User: The target is the Clostridia ribonuclease P protein component: MREKLTKLKKTQEFKRVYSNGKTVANRFIVMYYMPNGLQVNRAGYSVSKKIGKSVVRNRVKRLLHESFRLLNSNLRQGYDVVFVARGKIAEADFHTLKESIEKLLKKTPLYEEKER

The starting nanobody, numbered sequentially along its chain, is: EVQLVESGGRLVRTGGSLRLSCAASGLTSSNYGASWFRQAPGKEREVVADISGIRQLTWHADFVKGRFTISRDNAKNTVYLQMNSLKPEDTAVYYCARARNRWNAGKFHWGQGTQVTVSS

Predicted complex (target, then binder):
């Protein structure tokens, strides 16, 4: 059974990650991450009005979630991760966005090396 | 059987330094992730630092940023916490936690804890 991915929902959970987490970023996203003391990863998605109207923002949140959900099966568990949308993300297709997230994850303790 | 033995905790003055060690035996792999937690009296246990297995990428809590450094020596199956510029609020029992697998899934193996006390 694959590890479940839980969403962050409460404002305090986002604030904790913003205040205490490390960041990695590219032109599409800023990714905050920190250990949560649990045995699962949790994800939050922040897409401001600068990105677009509600239809666009909801699509961006969905693509971020689907990208991270698929990548999560190969990650160390126990981190809260918040994705903050930037600039050109609204124009990114799914493949580009998922690849972008994977590259960021490889810079963090969440990405474990495959055993030989 | 897995055994984790923490050491290095003691009484030190504000501004002092300590190095905590966590030696492990009986683990299936010395290359799985590890963390340091701490718990002060009446407080919840909190994560201080985390280090991944082979790549040894680290995370440190913001309240210890620049002062504490997690590291590991896989040949000795030992994880360290270098603690500099200690403050009274760092007073706590420090616990080593070792992952049971590369995905950090399931329960940690835990050490017994080592007391760190920082006086003014």
């Amino acid at each position: 059974m694959r590890e479940k991915l839980t969403k962050l929902k409460k404002t305090q959970e986002f604030k904790r990650v913003y205040s205490n987490g490390k960041t990695v970023a590219n032109r599409f996203i800023v990714m905050y991450y920190m250990p949560n003391g649990l045995q699962v990863n949790r994800a939050g998605y922040s897409v401001s009005k600068k990105i677009g109207k509600s239809v666009v923002r909801n699509r961006v949140k969905r693509l971020l979630h689907e990208s991270f959900r698929l990548l999560n099966s190969n990650l160390r568990q126990g981190y809260d991760v918040v994705f903050v949308a930037r600039g050109k993300i609204a124009e990114a297709d799914f493949h580009t966005l998922k690849e972008s997230i994977e590259k960021l994850l490889k810079k963090t303790p969440l990405y474990e090396e495959k055993e030989r | 059987e897995v055994q984790l033995v923490e050491s290095g905790g003691r009484l030190v003055r504000t501004g002092g330094s300590l190095r905590l060690s966590c030696a492990a035996s009986g683990l299936t792999s010395s290359n799985y992730g590890a963390s340091w937690f701490r718990q002060a009296p009446g407080k919840e246990r909190e994560v201080v630092a985390d280090i991944s297995g082979i790549r040894q990428l680290t995370w440190h809590a913001d309240f210890v940023k620049g002062r504490f450094t997690i590291s590991r020596d896989n040949a000795k199956n030992t994880v360290y916490l270098q603690m500099n510029s200690l403050k009274p609020e760092d007073t706590a029992v420090y616990y080593c936690a070792r992952a049971r697998n590369r995905w950090n899934a399931g329960k940690f193996h835990w050490g017994q804890g080592t007391q760190v006390t920082v006086s003014s």

Model: All structures and binding effects discussed here come from computation rather than measurement.

User: What do R55→D and L57→I do in the binder's CDR2?

Model: They are predicted to be strongly deleterious. Binder R55 starts out salt-bridged to target E113 and hydrogen-bonded to the target backbone at K106 and Y111, while binder L57 rests against target T108 and P109. The variant cannot be placed reliably, so its contacts are unknown. Aspartate plausibly fits poorly because it reverses the charge and cannot donate those hydrogen bonds. The starting design remains the current lead.

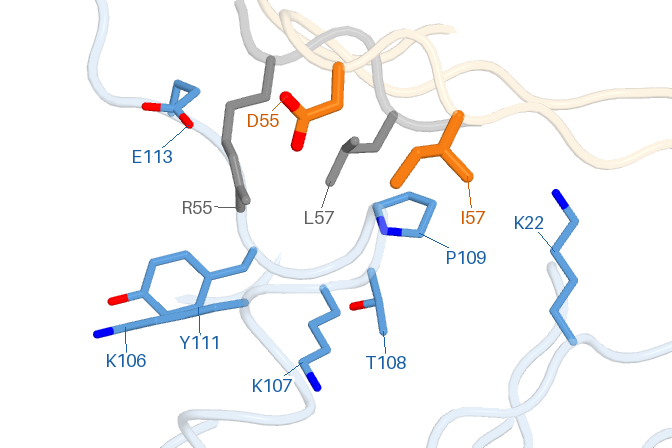
Binder edits R55→D and L57→I near target K106, P109 and E113, with old side chains gray, new ones orange and target residues blue. Dashes in these pictures mark polar contacts in a single prediction; the discussion ignores those that don't recur across predictions.

User: What about W103→R and F108→Y in CDR3?

Model: This variant outperforms the start by a wide margin in silico and becomes the current lead. Binder W103 lies against target N74 and L75. Arginine keeps its backbone pairing with target Q77, adding a salt bridge to target E3 and hydrogen bonds to the target backbone at N72, S73 and L75. Binder F108 only grazes target Q39, and tyrosine finds no lasting partner. The contacts suggest that a flexible, positive donor suits this polar patch, though neither edit is tested alone.

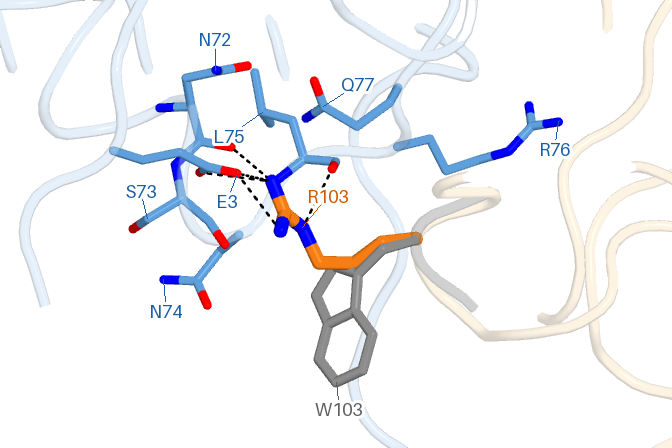
Binder edit W103→R with target E3, N72, S73, L75 and Q77.

User: How do I54→L and R55→L fare?

Model: They are computed to be highly unfavorable and are dropped. The binder shifts, and its residue 54 trades contacts with target E112 and E115 for packing against Y111. Binder L55 touches target K107 but lacks arginine's salt bridge to target E113 and hydrogen bond to the K106 backbone. A nonpolar side chain probably leaves these polar partners poorly served.

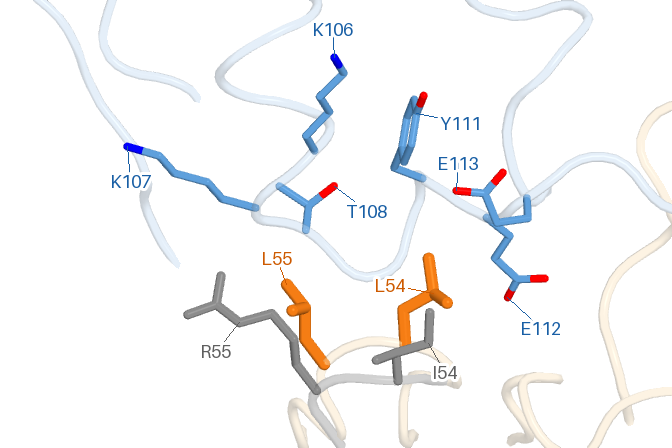
Binder edits I54→L and R55→L near target K107, Y111 and E113, with the old binder superimposed on the new pose.

User: And G53→F with R103→K?

Model: The pair underperforms the current lead in silico and is not kept. Binder F53 preserves the backbone hydrogen bond to target E112, although the pose moves. Binder K103 merely brushes target S73, giving up arginine's salt bridge and hydrogen bonds. Positive charge alone may be insufficient, since lysine lacks arginine's broad, flat array of donors.

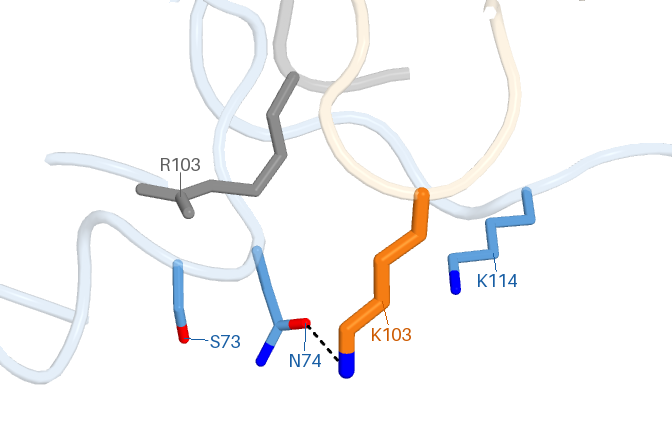
Binder edit R103→K near target S73, N74 and K114, with the old binder overlaid on the new pose.

User: What happens with A34→M and L57→Y?

Model: The predicted effect is severely deleterious, so the current lead stands. Binder A34, in CDR1, just reaches target R76, and binder L57 sits against target K107, T108 and P109. No dependable complex emerges for the variant. Both replacements are larger, making crowding a possible cause.

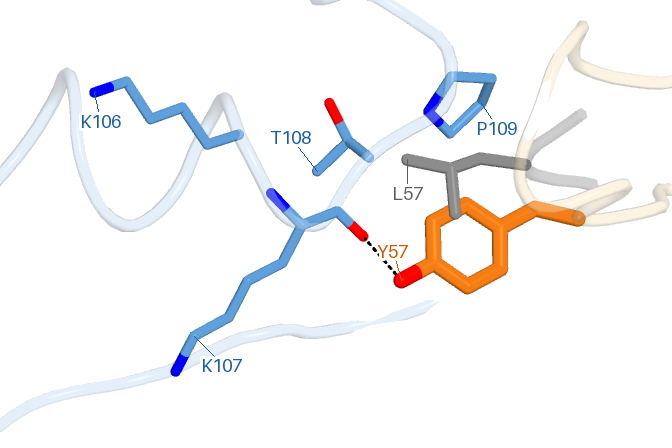
Binder edit L57→Y beside target K107, T108 and P109.

User: What do G33→E and R102→N give?

Model: They are computed to be very unfavorable, and neither carries forward. Binder G33 lightly contacts target R76. Binder R102 hydrogen-bonds to the target backbone at N74 and E112 and leans on target K114. The variant's binding mode is unresolved, but asparagine may be too short for those bonds, and glutamate adds bulk where there was no side chain.

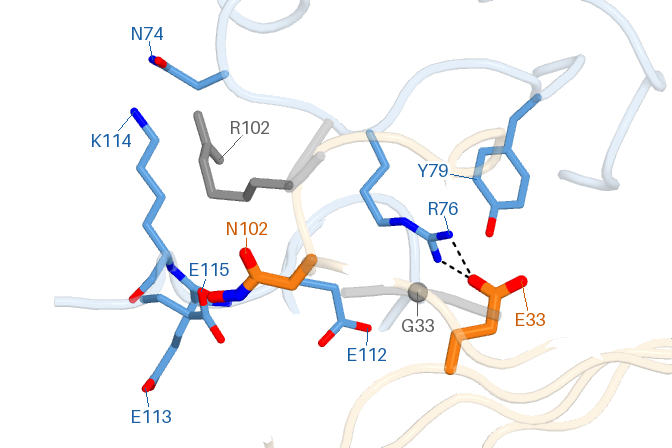
Binder edits G33→E and R102→N among target N74, R76, E112 and K114.

User: How about G33→N and R55→E?

Model: This variant greatly underperforms in silico and is discarded. It has no trustworthy pose from which to read contacts. Glutamate at binder position 55 could repel target E113, arginine's salt-bridge partner, while asparagine may not fit the glycine's place near target R76.

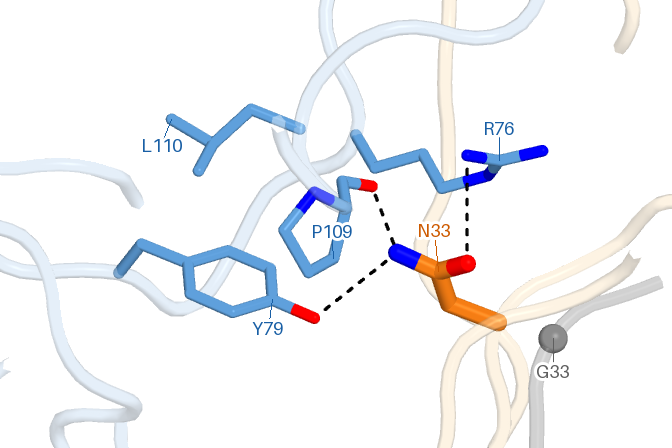
Binder edit G33→N near target R76, Y79 and P109.

User: What is the effect of I54→V and R55→K?

Model: They are predicted to be deleterious, leaving the current lead in place. Binder V54 loses the backbone hydrogen bond to target E112 and the packing against E115. Binder K55 still donates to the backbone of target K106 but no longer engages target E113. Both edits preserve chemical character, so shorter reach may be the problem.

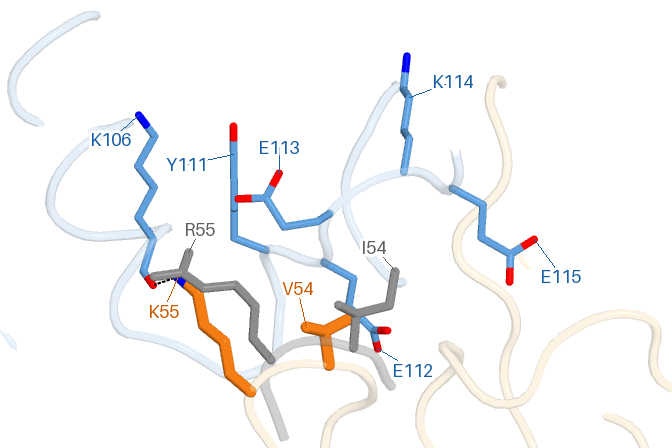
Binder edits I54→V and R55→K with target K106, E112, E113 and E115.

User: And S29→R with S52→Y?

Model: The combination is computed to be strongly unfavorable and is set aside. Binder S29 has no consistent target partner, whereas binder S52 nestles against target P109. Tyrosine may be too large there, although the variant yields no reliable structure to show it.

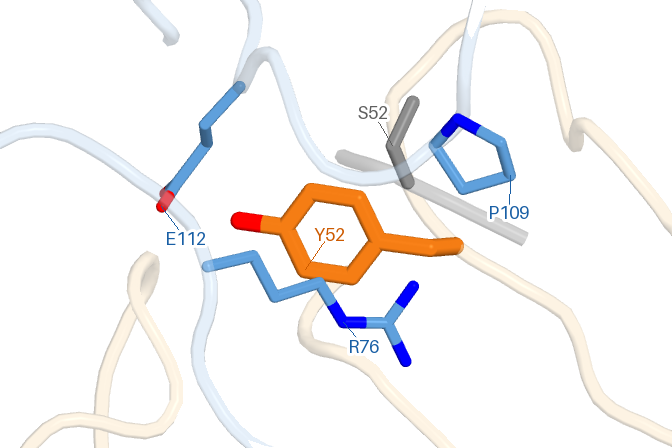
Binder edit S52→Y near target R76, P109 and E112.

User: What comes of G53→N and I54→Y?

Model: In silico they underperform by a large margin and are not retained. Both binder positions keep their backbone hydrogen bonds to target E112, and the tyrosine spreads over target Y111, E112 and E113. However, the binder repositions, and its R55, L57 and W59 lose packing against target E113, K107 and K22, respectively. Other contacts form, but apparently do not compensate.

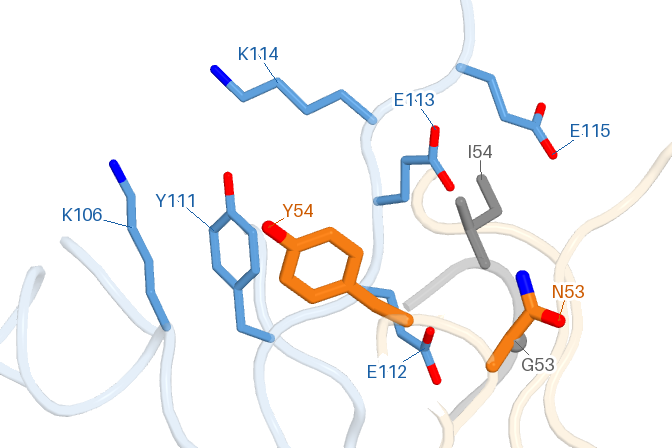
Binder edits G53→N and I54→Y beside target Y111, E112 and E113.

User: How do A34→I and Y108→R compare?

Model: They are predicted to be beneficial, and both enter the current lead. Binder I34, like alanine, only skims target R76. Binder R108 hydrogen-bonds to the backbone of target L38, where tyrosine had no stable contact, plausibly thanks to its long, flexible side chain. The pose also adjusts: binder N31 and R55 gain bonds to the target backbone at E113 and T108, while binder G53 and I54 lose theirs to target E112. The gain cannot be assigned to either edit alone.

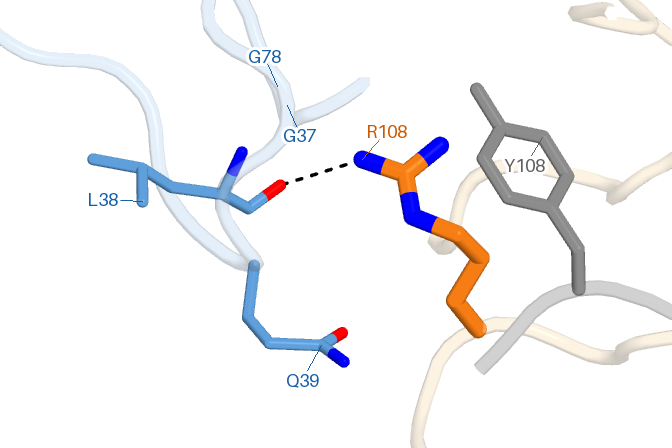
Binder edit Y108→R with target G37, L38 and Q39.

User: What about R55→D and R108→W?

Model: These are computed to be highly unfavorable, so both arginines stay. Binder D55 scarcely reaches target P109, losing the salt bridge to target E113 and the bonds to the target backbone at K106, T108 and Y111. Binder W108 exchanges the bond to target L38 for packing and a hydrogen bond at target Q39. The losses at position 55 seem the likelier cause.

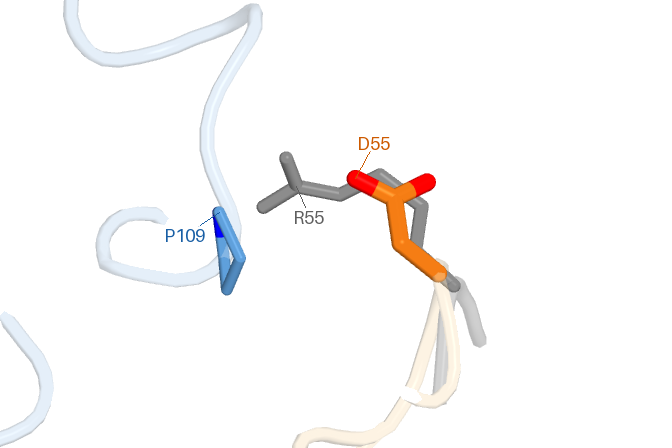
Binder edit R55→D near target P109, with the old binder superimposed on the new pose.

User: And R55→N with R100→E?

Model: A strongly deleterious effect is predicted, and the current lead is unchanged. Binder N55 makes only glancing contact with target K106, K107 and T108. Binder R100 hydrogen-bonds to the backbone of target Q39 and pairs with the backbone of target Q77. Glutamate loses both interactions and sits near the similarly charged target E115, so repulsion may compound the missing bonds.

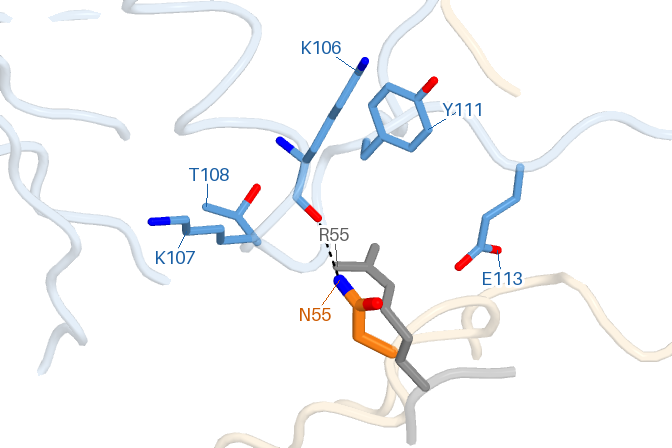
Binder edit R55→N with target K106, K107, T108 and E113.

User: What do I54→E and A105→G do?

Model: This variant outperforms the current lead in silico and replaces it. Binder I54 only brushes target E113 and K114, and glutamate makes no persistent contact. Neither alanine nor glycine at binder position 105 steadily engages the target. Binder R55 even loses its salt bridge to target E113, and binder T58 its backbone bond to target K22. The contacts do not explain the improvement.

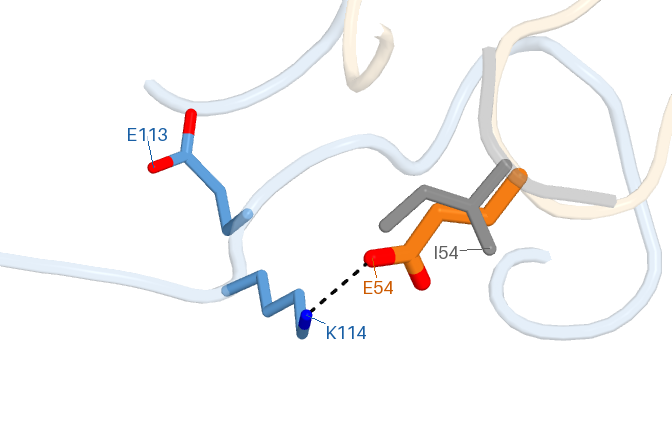
Binder edit I54→E near target E113 and K114.

User: How do R100→Y and R103→K fare?

Model: They are computed to be unfavorable and are not adopted. In the current lead, binder R100 holds the salt bridge to target E3 and also bonds to target Q39 and Q77. Binder R103 now pairs with target E113 and the E112 backbone. Tyrosine only grazes target R76 and Q77, and lysine only target S73. Each site appears to suit arginine's combination of charge and hydrogen bonding.

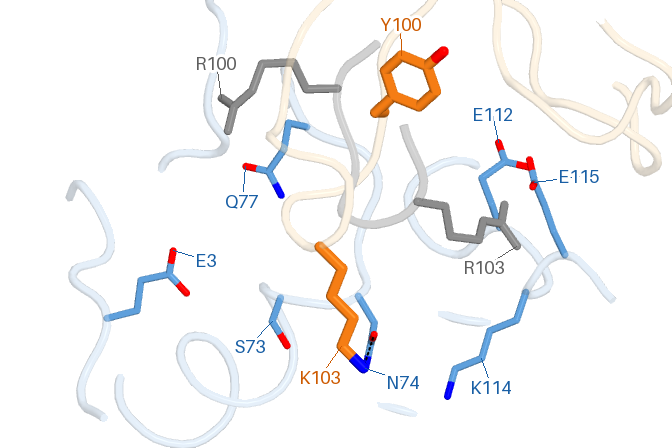
Binder edits R100→Y and R103→K among target E3, S73, Q77 and E112.

User: What happens with G33→E and T58→A?

Model: The variant underperforms severely in silico and is dropped. Binder G33 now hydrogen-bonds through its backbone to target E112, while binder T58 has only faint contact with target K22. No credible pose is available for the variant. Glutamate could crowd the glycine's site or strain the loop, consistent with the other replacements there.

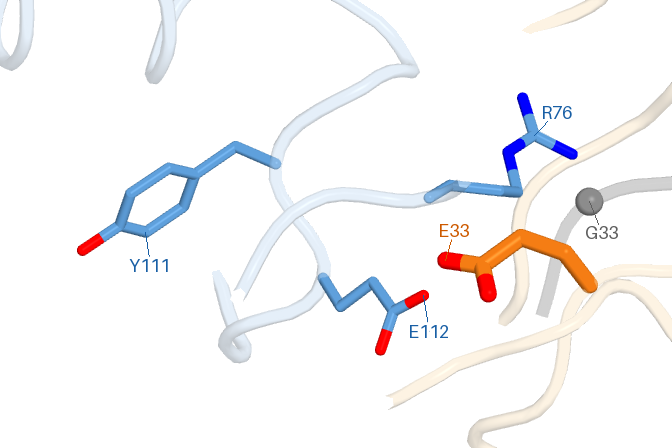
Binder edit G33→E near target R76, Y111 and E112.

User: And D50→Q with I51→E?

Model: They are predicted to be highly deleterious, and neither is kept. Binder D50 forms a salt bridge with target R76, hydrogen-bonds to target Y79 and rests on target P35. Binder I51 hardly contacts target R76. The variant's placement is uncertain, but glutamine cannot make the salt bridge, and a charge at the usually buried position 51 might disturb the nanobody's fold.

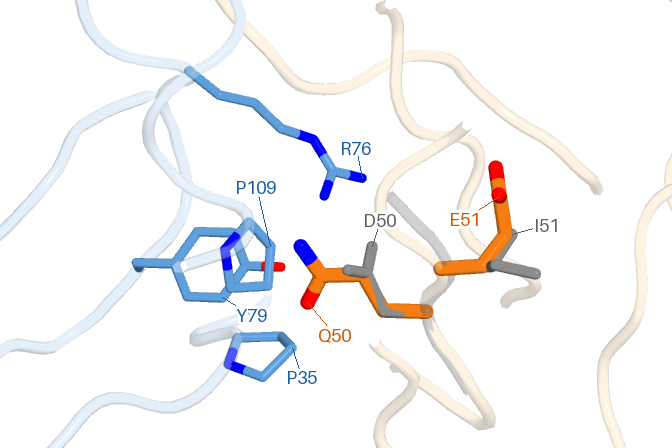
Binder edits D50→Q and I51→E near target P35, R76 and Y79, with the variant overlaid on the earlier design's pose.

User: Which design is best overall?

Model: The current lead, which far outperforms the start in silico. It carries A34→I, I54→E, W103→R, A105→G and F108→R, and its sequence is: EVQLVESGGRLVRTGGSLRLSCAASGLTSSNYGISWFRQAPGKEREVVADISGERQLTWHADFVKGRFTISRDNAKNTVYLQMNSLKPEDTAVYYCARARNRRNGGKRHWGQGTQVTVSS

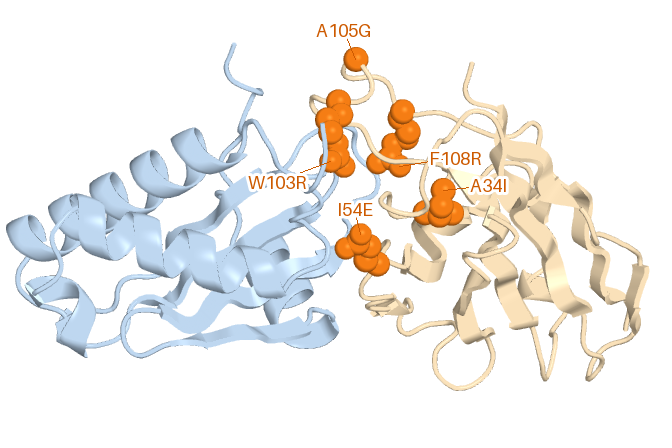
The whole final complex, with the target pale blue, the binder pale orange and side chains that differ from the start as orange spheres.

User: What does this target want from a binder?

Model: The predictions favor long, positive hydrogen-bond donors facing its exposed backbone and acidic residues. In CDR3, binder R100 engages target E3, Q39 and Q77, binder R102 reaches target M1 and N74, binder R103 meets target E112 and E113, and binder R108 bonds to target L38. In CDR2, every variant replacing binder R55 fares worse, even with lysine, although its salt bridge appears dispensable.

They also favor an acidic binder D50 opposite target R76 and Y79, hydrophobic binder V47 and W59 against target P35, and binder L57 against target T108 and P109. Binder G33 and S52 seem best kept small.

The predictions argue against acidic or shorter replacements for the interface arginines, added bulk at binder positions 33, 52, 53 and 57, and neutralizing binder D50. Because the edits come in pairs, these preferences for individual positions remain inferences.